# Substitutions in a nanobody against a helix-turn-helix protein

The target is a helix-turn-helix protein from the bacterial family Desulfovibrionaceae, and the sequence used here may be one domain of it. The site is a largely helical surface, with adjoining loops, that mixes hydrophobic and polar side chains. The binder is a nanobody of 116 residues.

Target sequence: MINQTSDSAQAPFTAETIPTHFLRRAWMENIGLTNVKLAKRFDLTPARVSSIIRGGECPQKYIDILRKEYEMPEDLLPDRSIEKPGPKPKTK

Starting nanobody: QLQLVESGGGLVQAGGSLRLSCTASGSSDLMGWFRQGPGKEREFVAVIKRISGSTYYVDSVKGRFTISRDNAKNTLYLQMNSLKSEDTAVYYCAAIGITTGIYHYWGKGTRVTVSS

The predicted pose of the binder on its target:
């Protein structure tokens, strides 16, 4: 029975047309996770959490918590921020 | 297996309206509509979250199309107003799961032809 086209063959769907933050919030809704709950867990303000969820810079430690503790799917994890190491002269 | 059946397509004059329906055999985290015009790639049209009902639309249909759902009937709707010839396409219902990763189920589509 030949009745389906694979997602890669004839259904060019791109996540680029549905913002990832929209999908991420939907996932959080499914498990009852809110920005307030994450703010308490991260020891951050809810505004900072909202920025992370909307695709702001996300330090790796919070990505690790989302992945390991909440089991957020890899496709939905916030992008890792590129932390710029400041000039930190070694005095020793 | 999630099954999706679209209906409501047809021939309509420019400026007219149609309402598409999609009946699903179960629920998913999001449902949406995509379309594929002649010789074009399939493109996103609209999506709605299952729990909150929040929506997101491609810019070209904002203000003309309205996505909605009836959770009791597992049915998704797309009200299309002020139709243009550019809206001619096969319209696909999509169920989008995001619990263990992003994955999609597609219906077979329903054809909308907008004549001038």

Residues are numbered sequentially along each chain, not by an antibody scheme. All structures and binding effects described here come from computation, and none has been measured in a laboratory.

On the target, Phe22, Leu23, Ala26 and Trp27 form a hydrophobic helical face that ends at the polar Glu29 and Asn30. Phe13, Thr17, Ile18 and Pro19 precede this face, and Pro73, Asp75 and Leu76 join the site from later in the chain. Each variant is made from, and compared with, the best design so far, called the parent.

## Ser54Asp and Thr99Arg

The variant with Ser54Asp and Thr99Arg is predicted to bind on par with the parent. The pose shifts, and the binder's Asp54 rests against target Phe22, which serine only grazes, but brings a negative charge near target Glu29. Arg99 adds a backbone hydrogen bond to target Trp27. The new contacts and the repulsion may cancel, and neither substitution is kept.

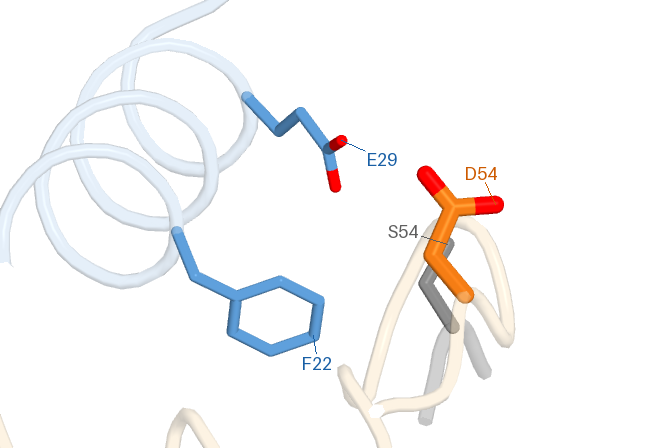
Ser54Asp beside target Phe22 and Glu29, with the old side chain in gray, the new one in orange and target residues in blue. Each close-up shows one of several predicted models, with close polar atoms joined by dashes; the text follows the consensus of the predictions, so the two can differ.

## Lys49Ala and Ile51Asn

Lys49Ala with Ile51Asn makes the modelled hold on the target neither tighter nor looser. Alanine gives up the lysine's salt bridge to target Glu29 and most of its packing against Phe22 and Ala26. Asparagine trades packing against target Glu29 and Asn30 for a hydrogen bond to Asn30. That bond may compensate, or the salt bridge may be worth little. The parent stands.

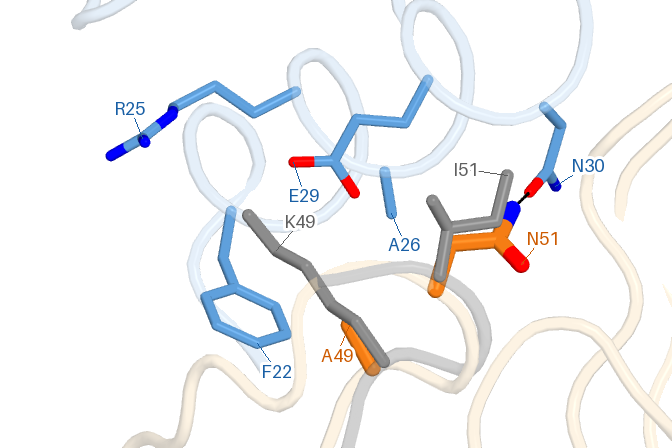
Lys49Ala and Ile51Asn with target Phe22, Ala26, Glu29 and Asn30.

## Gly101Val

Consider Gly101Val: predicted affinity is neither raised nor lowered. The binder's glycine brushes target Pro73 and Asp75, while valine brushes only Pro73, and binder Ile98 loses its packing against target Ala26. The added hydrophobic bulk apparently finds little to cover, and glycine stays.

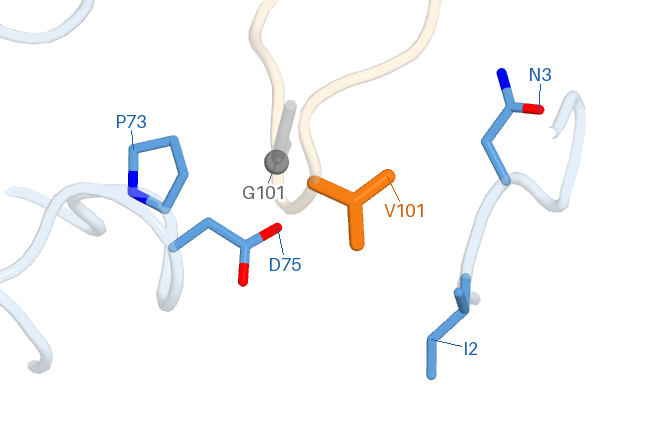
Gly101Val with target Pro73 and Asp75.

## Ser54Phe

For Ser54Phe, binding is expected to fall. The new ring does not stack against target Phe22, touching it as lightly as serine does. Meanwhile binder Leu30 loses its packing with target Leu23, and binder Ile51 with target Asn30. The large side chain seems to disturb the interface without contributing to it, and it is not kept.

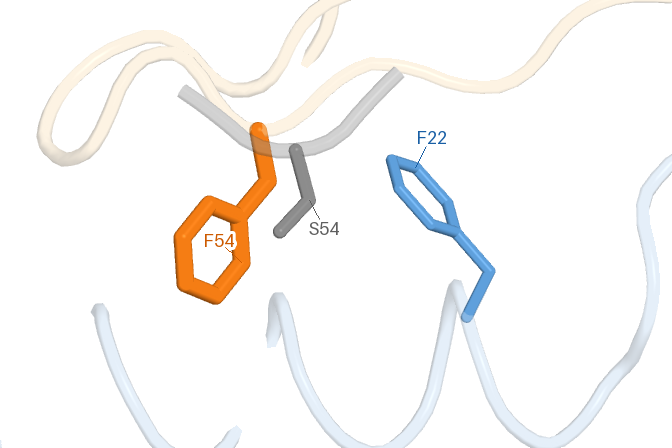
Ser54Phe beside target Phe22.

## Tyr56Gln and Ile98Gly

In the model, Tyr56Gln with Ile98Gly leaves the nanobody far worse at binding. In the parent, Tyr56 covers target Pro19 and Phe22, and Ile98 lies across target Leu23, Ala26 and Trp27. The variant cannot be placed reliably on the target, so its contacts are unknown. Removing hydrophobic cover from both patches is a plausible cause, though their shares cannot be separated. The pair is dropped.

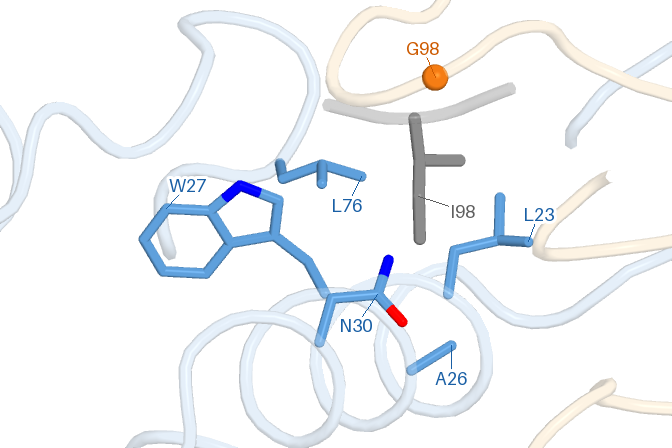
Ile98Gly, with the variant laid onto the parent's pose, near target Leu23, Ala26 and Trp27.

## Ser52Met and Tyr56Thr

The variant with Ser52Met and Tyr56Thr is predicted to bind more loosely than the parent. Methionine lies against target Glu29 but lacks the hydrogen bond that serine makes to it. Threonine still reaches target Pro19 and Phe22, with less surface to offer than an aromatic ring. Either difference could be responsible, and neither substitution is retained.

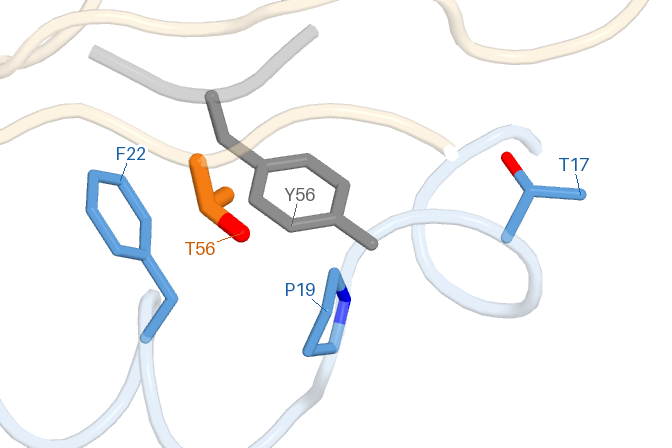
Tyr56Thr with target Thr17, Pro19 and Phe22.

## Tyr103Lys

Tyr103Lys tightens the modelled hold on the target. Neither tyrosine nor lysine makes a lasting contact with it, so direct interactions do not explain the gain. The nanobody settles differently: its Ile96 now meets target Ile18, while its Phe34 and Trp106 cease to pack against target Phe13. This variant becomes the parent.

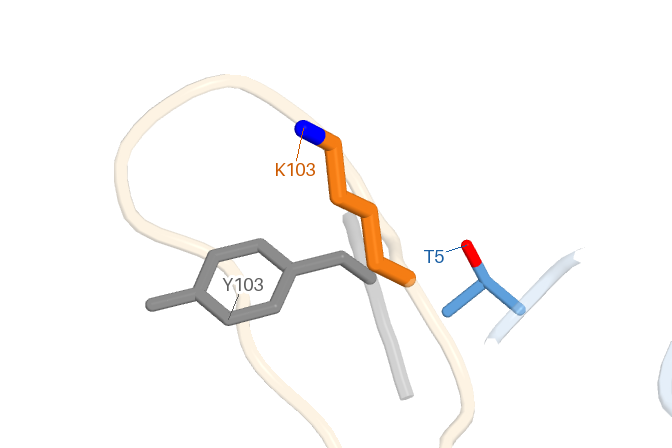
Tyr103Lys with target Thr5.

## Thr55Asp and Tyr105Phe

With Thr55Asp and Tyr105Phe, computed affinity stays about level with the parent's. Binder residue 55 skims target Phe22 in either form, and residue 105 loses a faint contact with target Gln4. Elsewhere, binder Phe34 and Arg42 gain packing against target Phe13, and binder Thr99 gains a backbone hydrogen bond to target Trp27. These additions bring no evident advantage, and the parent is unchanged.

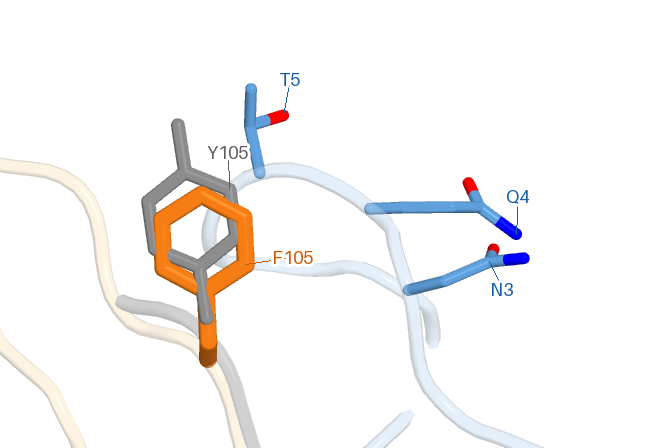
Tyr105Phe with target Asn3, Gln4 and Thr5.

## Lys49Trp and Ile102Phe

For Lys49Trp with Ile102Phe, the model expects binding to fall steeply. The parent's Lys49 runs along target Phe22 and Ala26 to pair with Glu29. Its Ile102 fits against target Leu23, Asp75 and Leu76, with a backbone hydrogen bond to Asp75. No dependable pose emerges for the variant, so crowding by one or both rings is only an inference. Both are discarded.

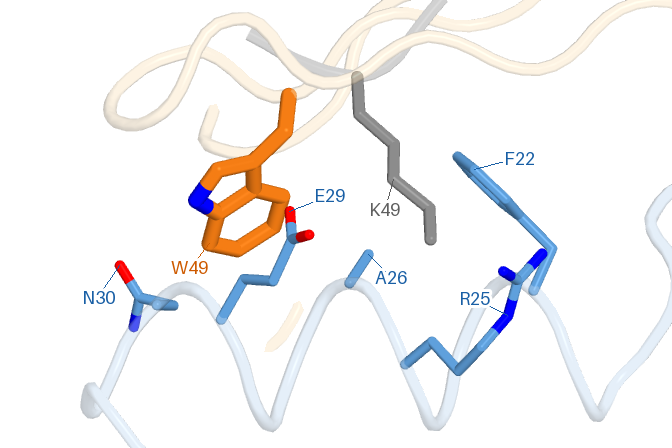
Lys49Trp with target Phe22, Arg25, Ala26 and Glu29.

## Gly101Thr and Ile102Val

Gly101Thr with Ile102Val appears, in the model, to make a much poorer binder. Threonine only grazes target Pro73. Valine keeps the isoleucine's contact with target Leu76 but loses Leu23 and Asp75, including the backbone hydrogen bond. In the shifted pose, binder Phe34 gains target Phe13, but binder Ile51 and Ile98 part from target Asn30 and Ala26, respectively. The pair may reshape the binder's loop, and it is not carried forward.

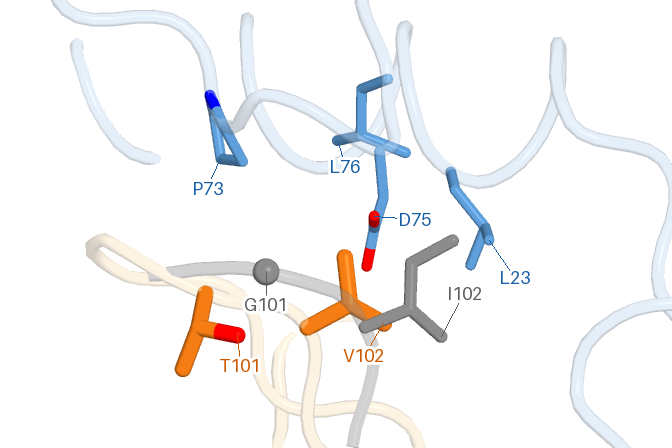
Gly101Thr and Ile102Val with target Leu23, Pro73, Asp75 and Leu76.

## Leu30Val and Val47Tyr

The variant with Leu30Val and Val47Tyr is predicted to bind far more loosely. Leucine sits against target Phe22, Leu23 and Ala26, a surface the shorter valine scarcely reaches. Tyr47 keeps the contacts with target Ile18 and Phe22, but the pose moves. Binder Lys49 slips off target Phe22 and binder Tyr56 off target Pro19, although binder Ile98 regains target Leu23, a contact this parent lacks. Lost reach and added bulk may both spoil the fit, and the parent stands.

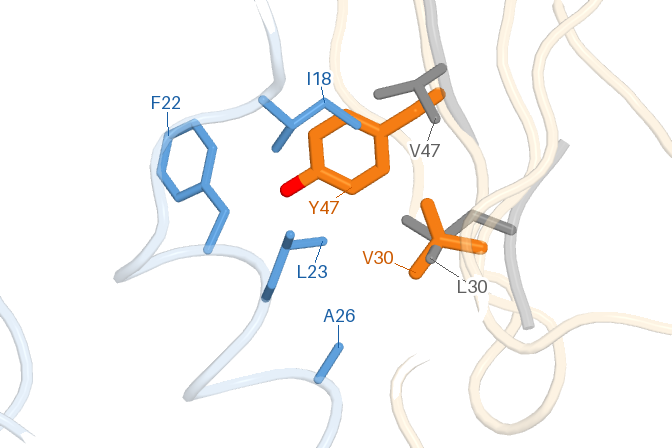
Leu30Val and Val47Tyr with target Ile18, Phe22, Leu23 and Ala26.

## Ile98Val and Thr99Arg

The computed effect of Ile98Val with Thr99Arg is a tighter hold. In this parent, Ile98 contacts target Ala26 and Trp27. With a shift in pose, the smaller valine reaches target Leu23 as well. Arg99 replaces the threonine's glancing contacts with a backbone hydrogen bond to target Trp27, and binder Ser54 closes onto target Phe22. The loop seems better seated on the helix, though neither substitution can be credited alone. Both enter the new parent.

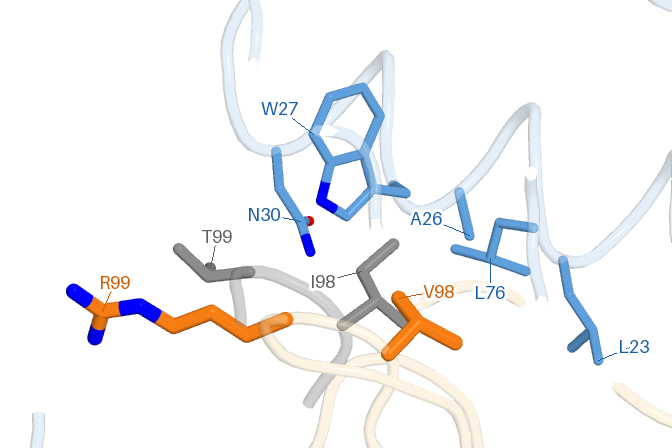
Ile98Val and Thr99Arg with target Leu23, Ala26 and Trp27.

## Ile102Val

Take Ile102Val on its own: predicted affinity is essentially unchanged. Despite a shift in pose, valine preserves the packing against target Leu23, Asp75 and Leu76 and the backbone hydrogen bond, while binder Phe44 gains target Glu16. The earlier loss with Val102 therefore probably depends on its pairing with Gly101Thr or on the different parent. Isoleucine is retained.

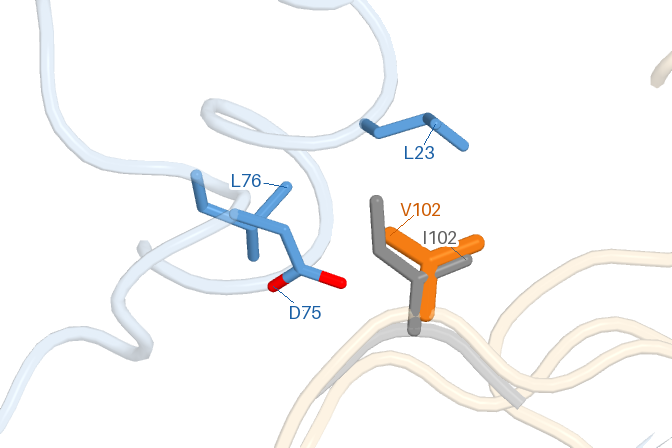
Ile102Val, with the parent laid onto the variant's pose, near target Leu23, Asp75 and Leu76.

## Gly101His

For Gly101His, binding is expected to hold steady. Histidine, like glycine, only brushes target Pro73 and Asp75, and binder Ser52 adds a backbone hydrogen bond to target Glu29. As with valine here, the side chain seems to be accommodated without finding a partner. Glycine stays.

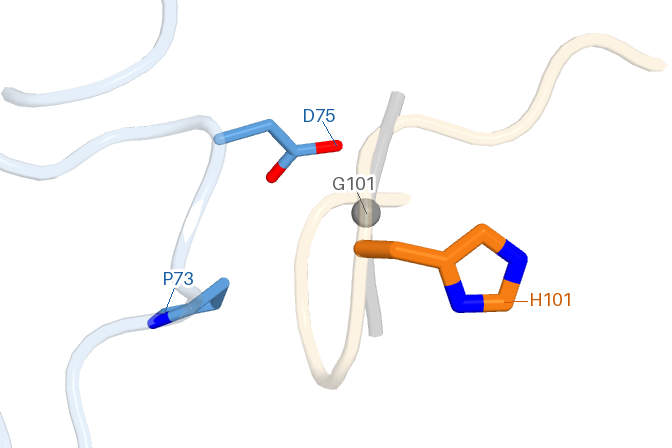
Gly101His with target Pro73 and Asp75.

## Val98Tyr and Thr100Tyr

In the model, Val98Tyr with Thr100Tyr leaves the nanobody much worse at binding. Tyr98 keeps target Ala26 and Trp27 but exchanges Leu23 for Leu76, and Tyr100 loses the threonine's light touch on target Pro73. The shifted binder gains contacts at target Glu29 and Asn30, yet its Lys49, Ser54 and Ile102 lose packing against target Glu29, Phe22 and Leu23, respectively. The rings may be too large for close seating, and neither is kept.

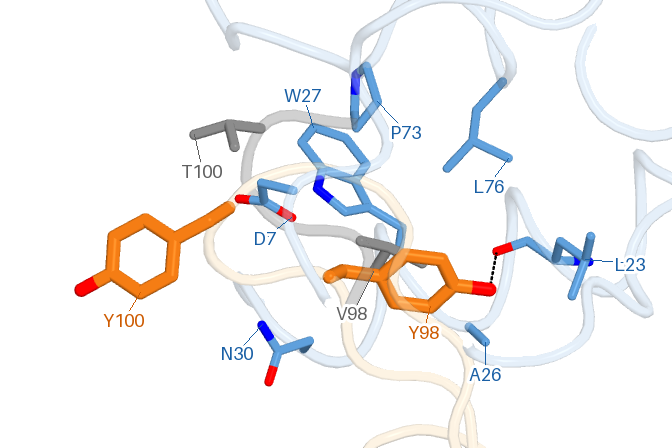
Val98Tyr and Thr100Tyr with target Leu23, Ala26, Trp27, Pro73 and Leu76.

## Asp29Lys and Leu30Ile

The variant with Asp29Lys and Leu30Ile is predicted to be a far looser binder. Lysine forfeits the aspartate's hydrogen bond to target Asn30. Isoleucine, which branches closer to the backbone than leucine, keeps target Leu23 and Ala26 but misses Phe22. As the pose moves, binder Ile96 gains target Leu23, while target Glu29 loses its hydrogen bond from binder Ser52 and its packing with binder Lys49. Both polar and shape matching seem to suffer, and the parent stands.

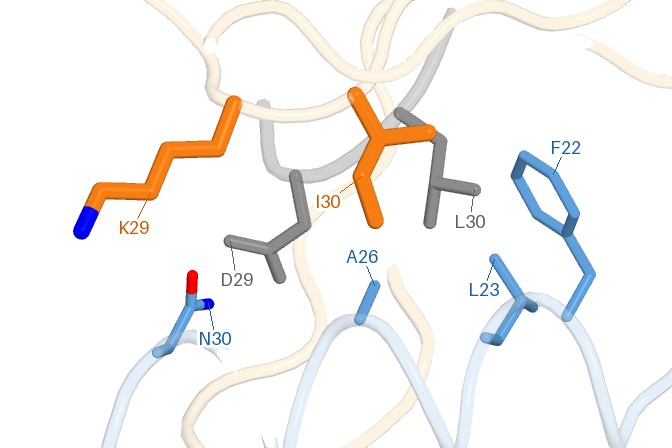
Asp29Lys and Leu30Ile with target Phe22, Leu23, Ala26 and Asn30.

## Ile102Pro

Ile102Pro loosens the modelled hold. Proline still fits against target Leu23, Asp75 and Leu76, but the backbone hydrogen bond to Asp75 disappears. Unlike isoleucine and valine, proline has no backbone NH to donate, which may explain the loss, as may its rigidity. The pose shifts, and a new backbone hydrogen bond between binder Ser52 and target Glu29 does not make up the difference. Isoleucine stays.

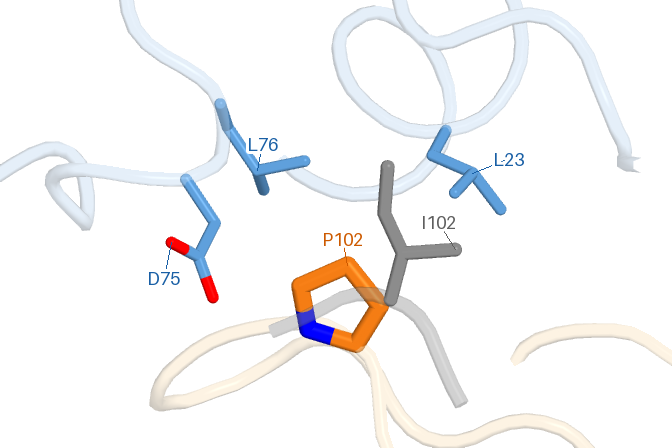
Ile102Pro with target Leu23, Asp75 and Leu76.

## Val47Tyr and Tyr105Leu

Consider Val47Tyr with Tyr105Leu: predicted affinity is greatly lowered relative to the parent. Binder residue 105 makes no lasting contact with the target in either form. Tyr47 meets target Ile18 and Phe22 as valine does, but binder Leu30 and Lys49 come away from target Phe22, and binder Phe44 from target Thr17. Both variants carrying Tyr47 lose neighbouring contacts, which suggests that the ring crowds this patch, although neither tests it alone. The pair is dropped.

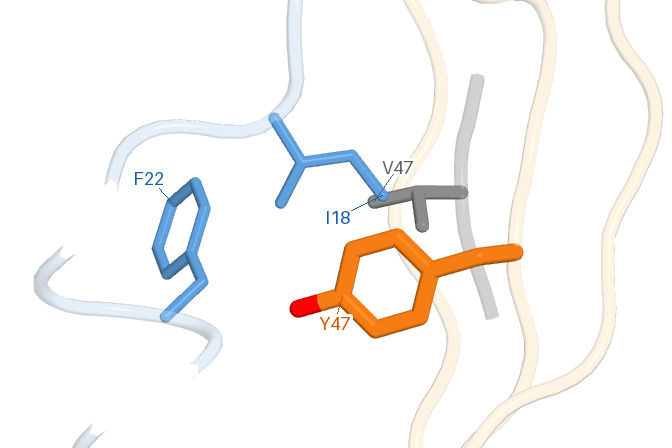
Val47Tyr with target Ile18 and Phe22.

## Arg99Lys and His104Tyr

For Arg99Lys with His104Tyr, the model expects binding to rise. Lysine gives up the backbone hydrogen bond to target Trp27 and only skims Trp27, Asn30 and Pro73. Tyrosine swaps the histidine's faint contact with target Phe13 for an equally faint one with Ile18. These contacts do not account for the gain, which may come from the accompanying shift in pose. Both substitutions are kept.

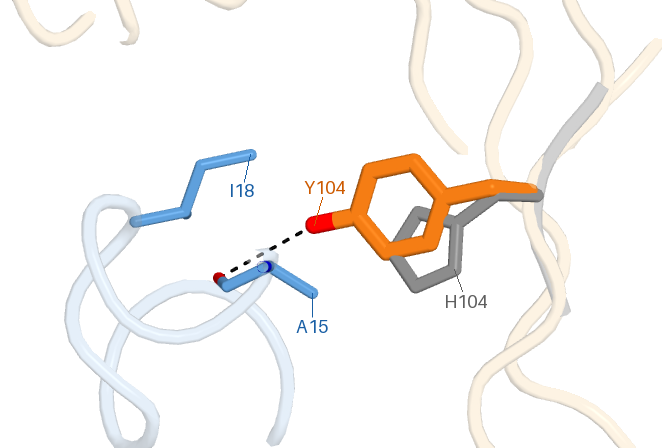
His104Tyr, with the parent laid onto the variant's pose, near target Ala15 and Ile18.

## The resulting design and what the target favors

This last variant is the best overall. It differs from the starting nanobody by Ile98Val, Thr99Lys, Tyr103Lys and His104Tyr, and is predicted to bind far better, with a confidently modelled interface.

Final nanobody: QLQLVESGGGLVQAGGSLRLSCTASGSSDLMGWFRQGPGKEREFVAVIKRISGSTYYVDSVKGRFTISRDNAKNTLYLQMNSLKSEDTAVYYCAAIGVKTGIKYYWGKGTRVTVSS

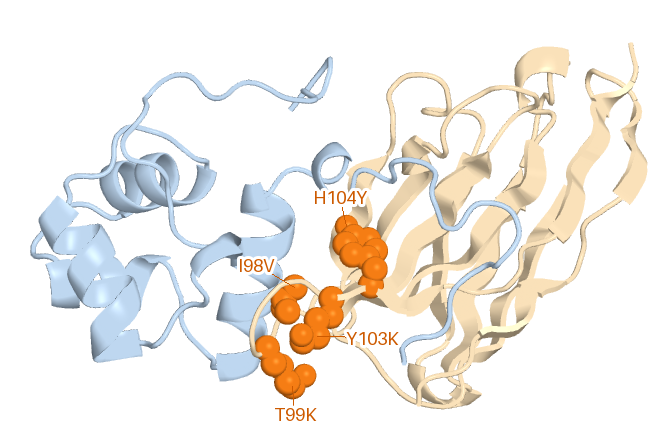
The final complex, with the target in pale blue, the binder in pale orange and the side chains that differ from the start as orange spheres.

The predictions favor moderately sized aliphatic side chains against the target's hydrophobic face: leucine at binder position 30, valine at 47 and 98, and isoleucine or valine at 102, whose backbone also bonds to target Asp75. Binder Phe34, Phe44 and Tyr56 add aromatic cover around target Ile18, Pro19 and Phe22. At the polar end, binder Asp29 and Ser52 hydrogen-bond to target Asn30 and Glu29, respectively. Binder Lys49 supplies a salt bridge, though it appears dispensable when Ile51Asn accompanies its removal.

The predictions disfavor phenylalanine at binder position 54 and proline at 102. Paired substitutions also argue, less specifically, against large rings at 47, 49, 98, 100 and 102, and against stripping hydrophobic surface from 30, 56 and 98. Lysine at 103 is favored, as is lysine at 99 together with tyrosine at 104, although these residues make little or no contact and may act through the seating of the loop.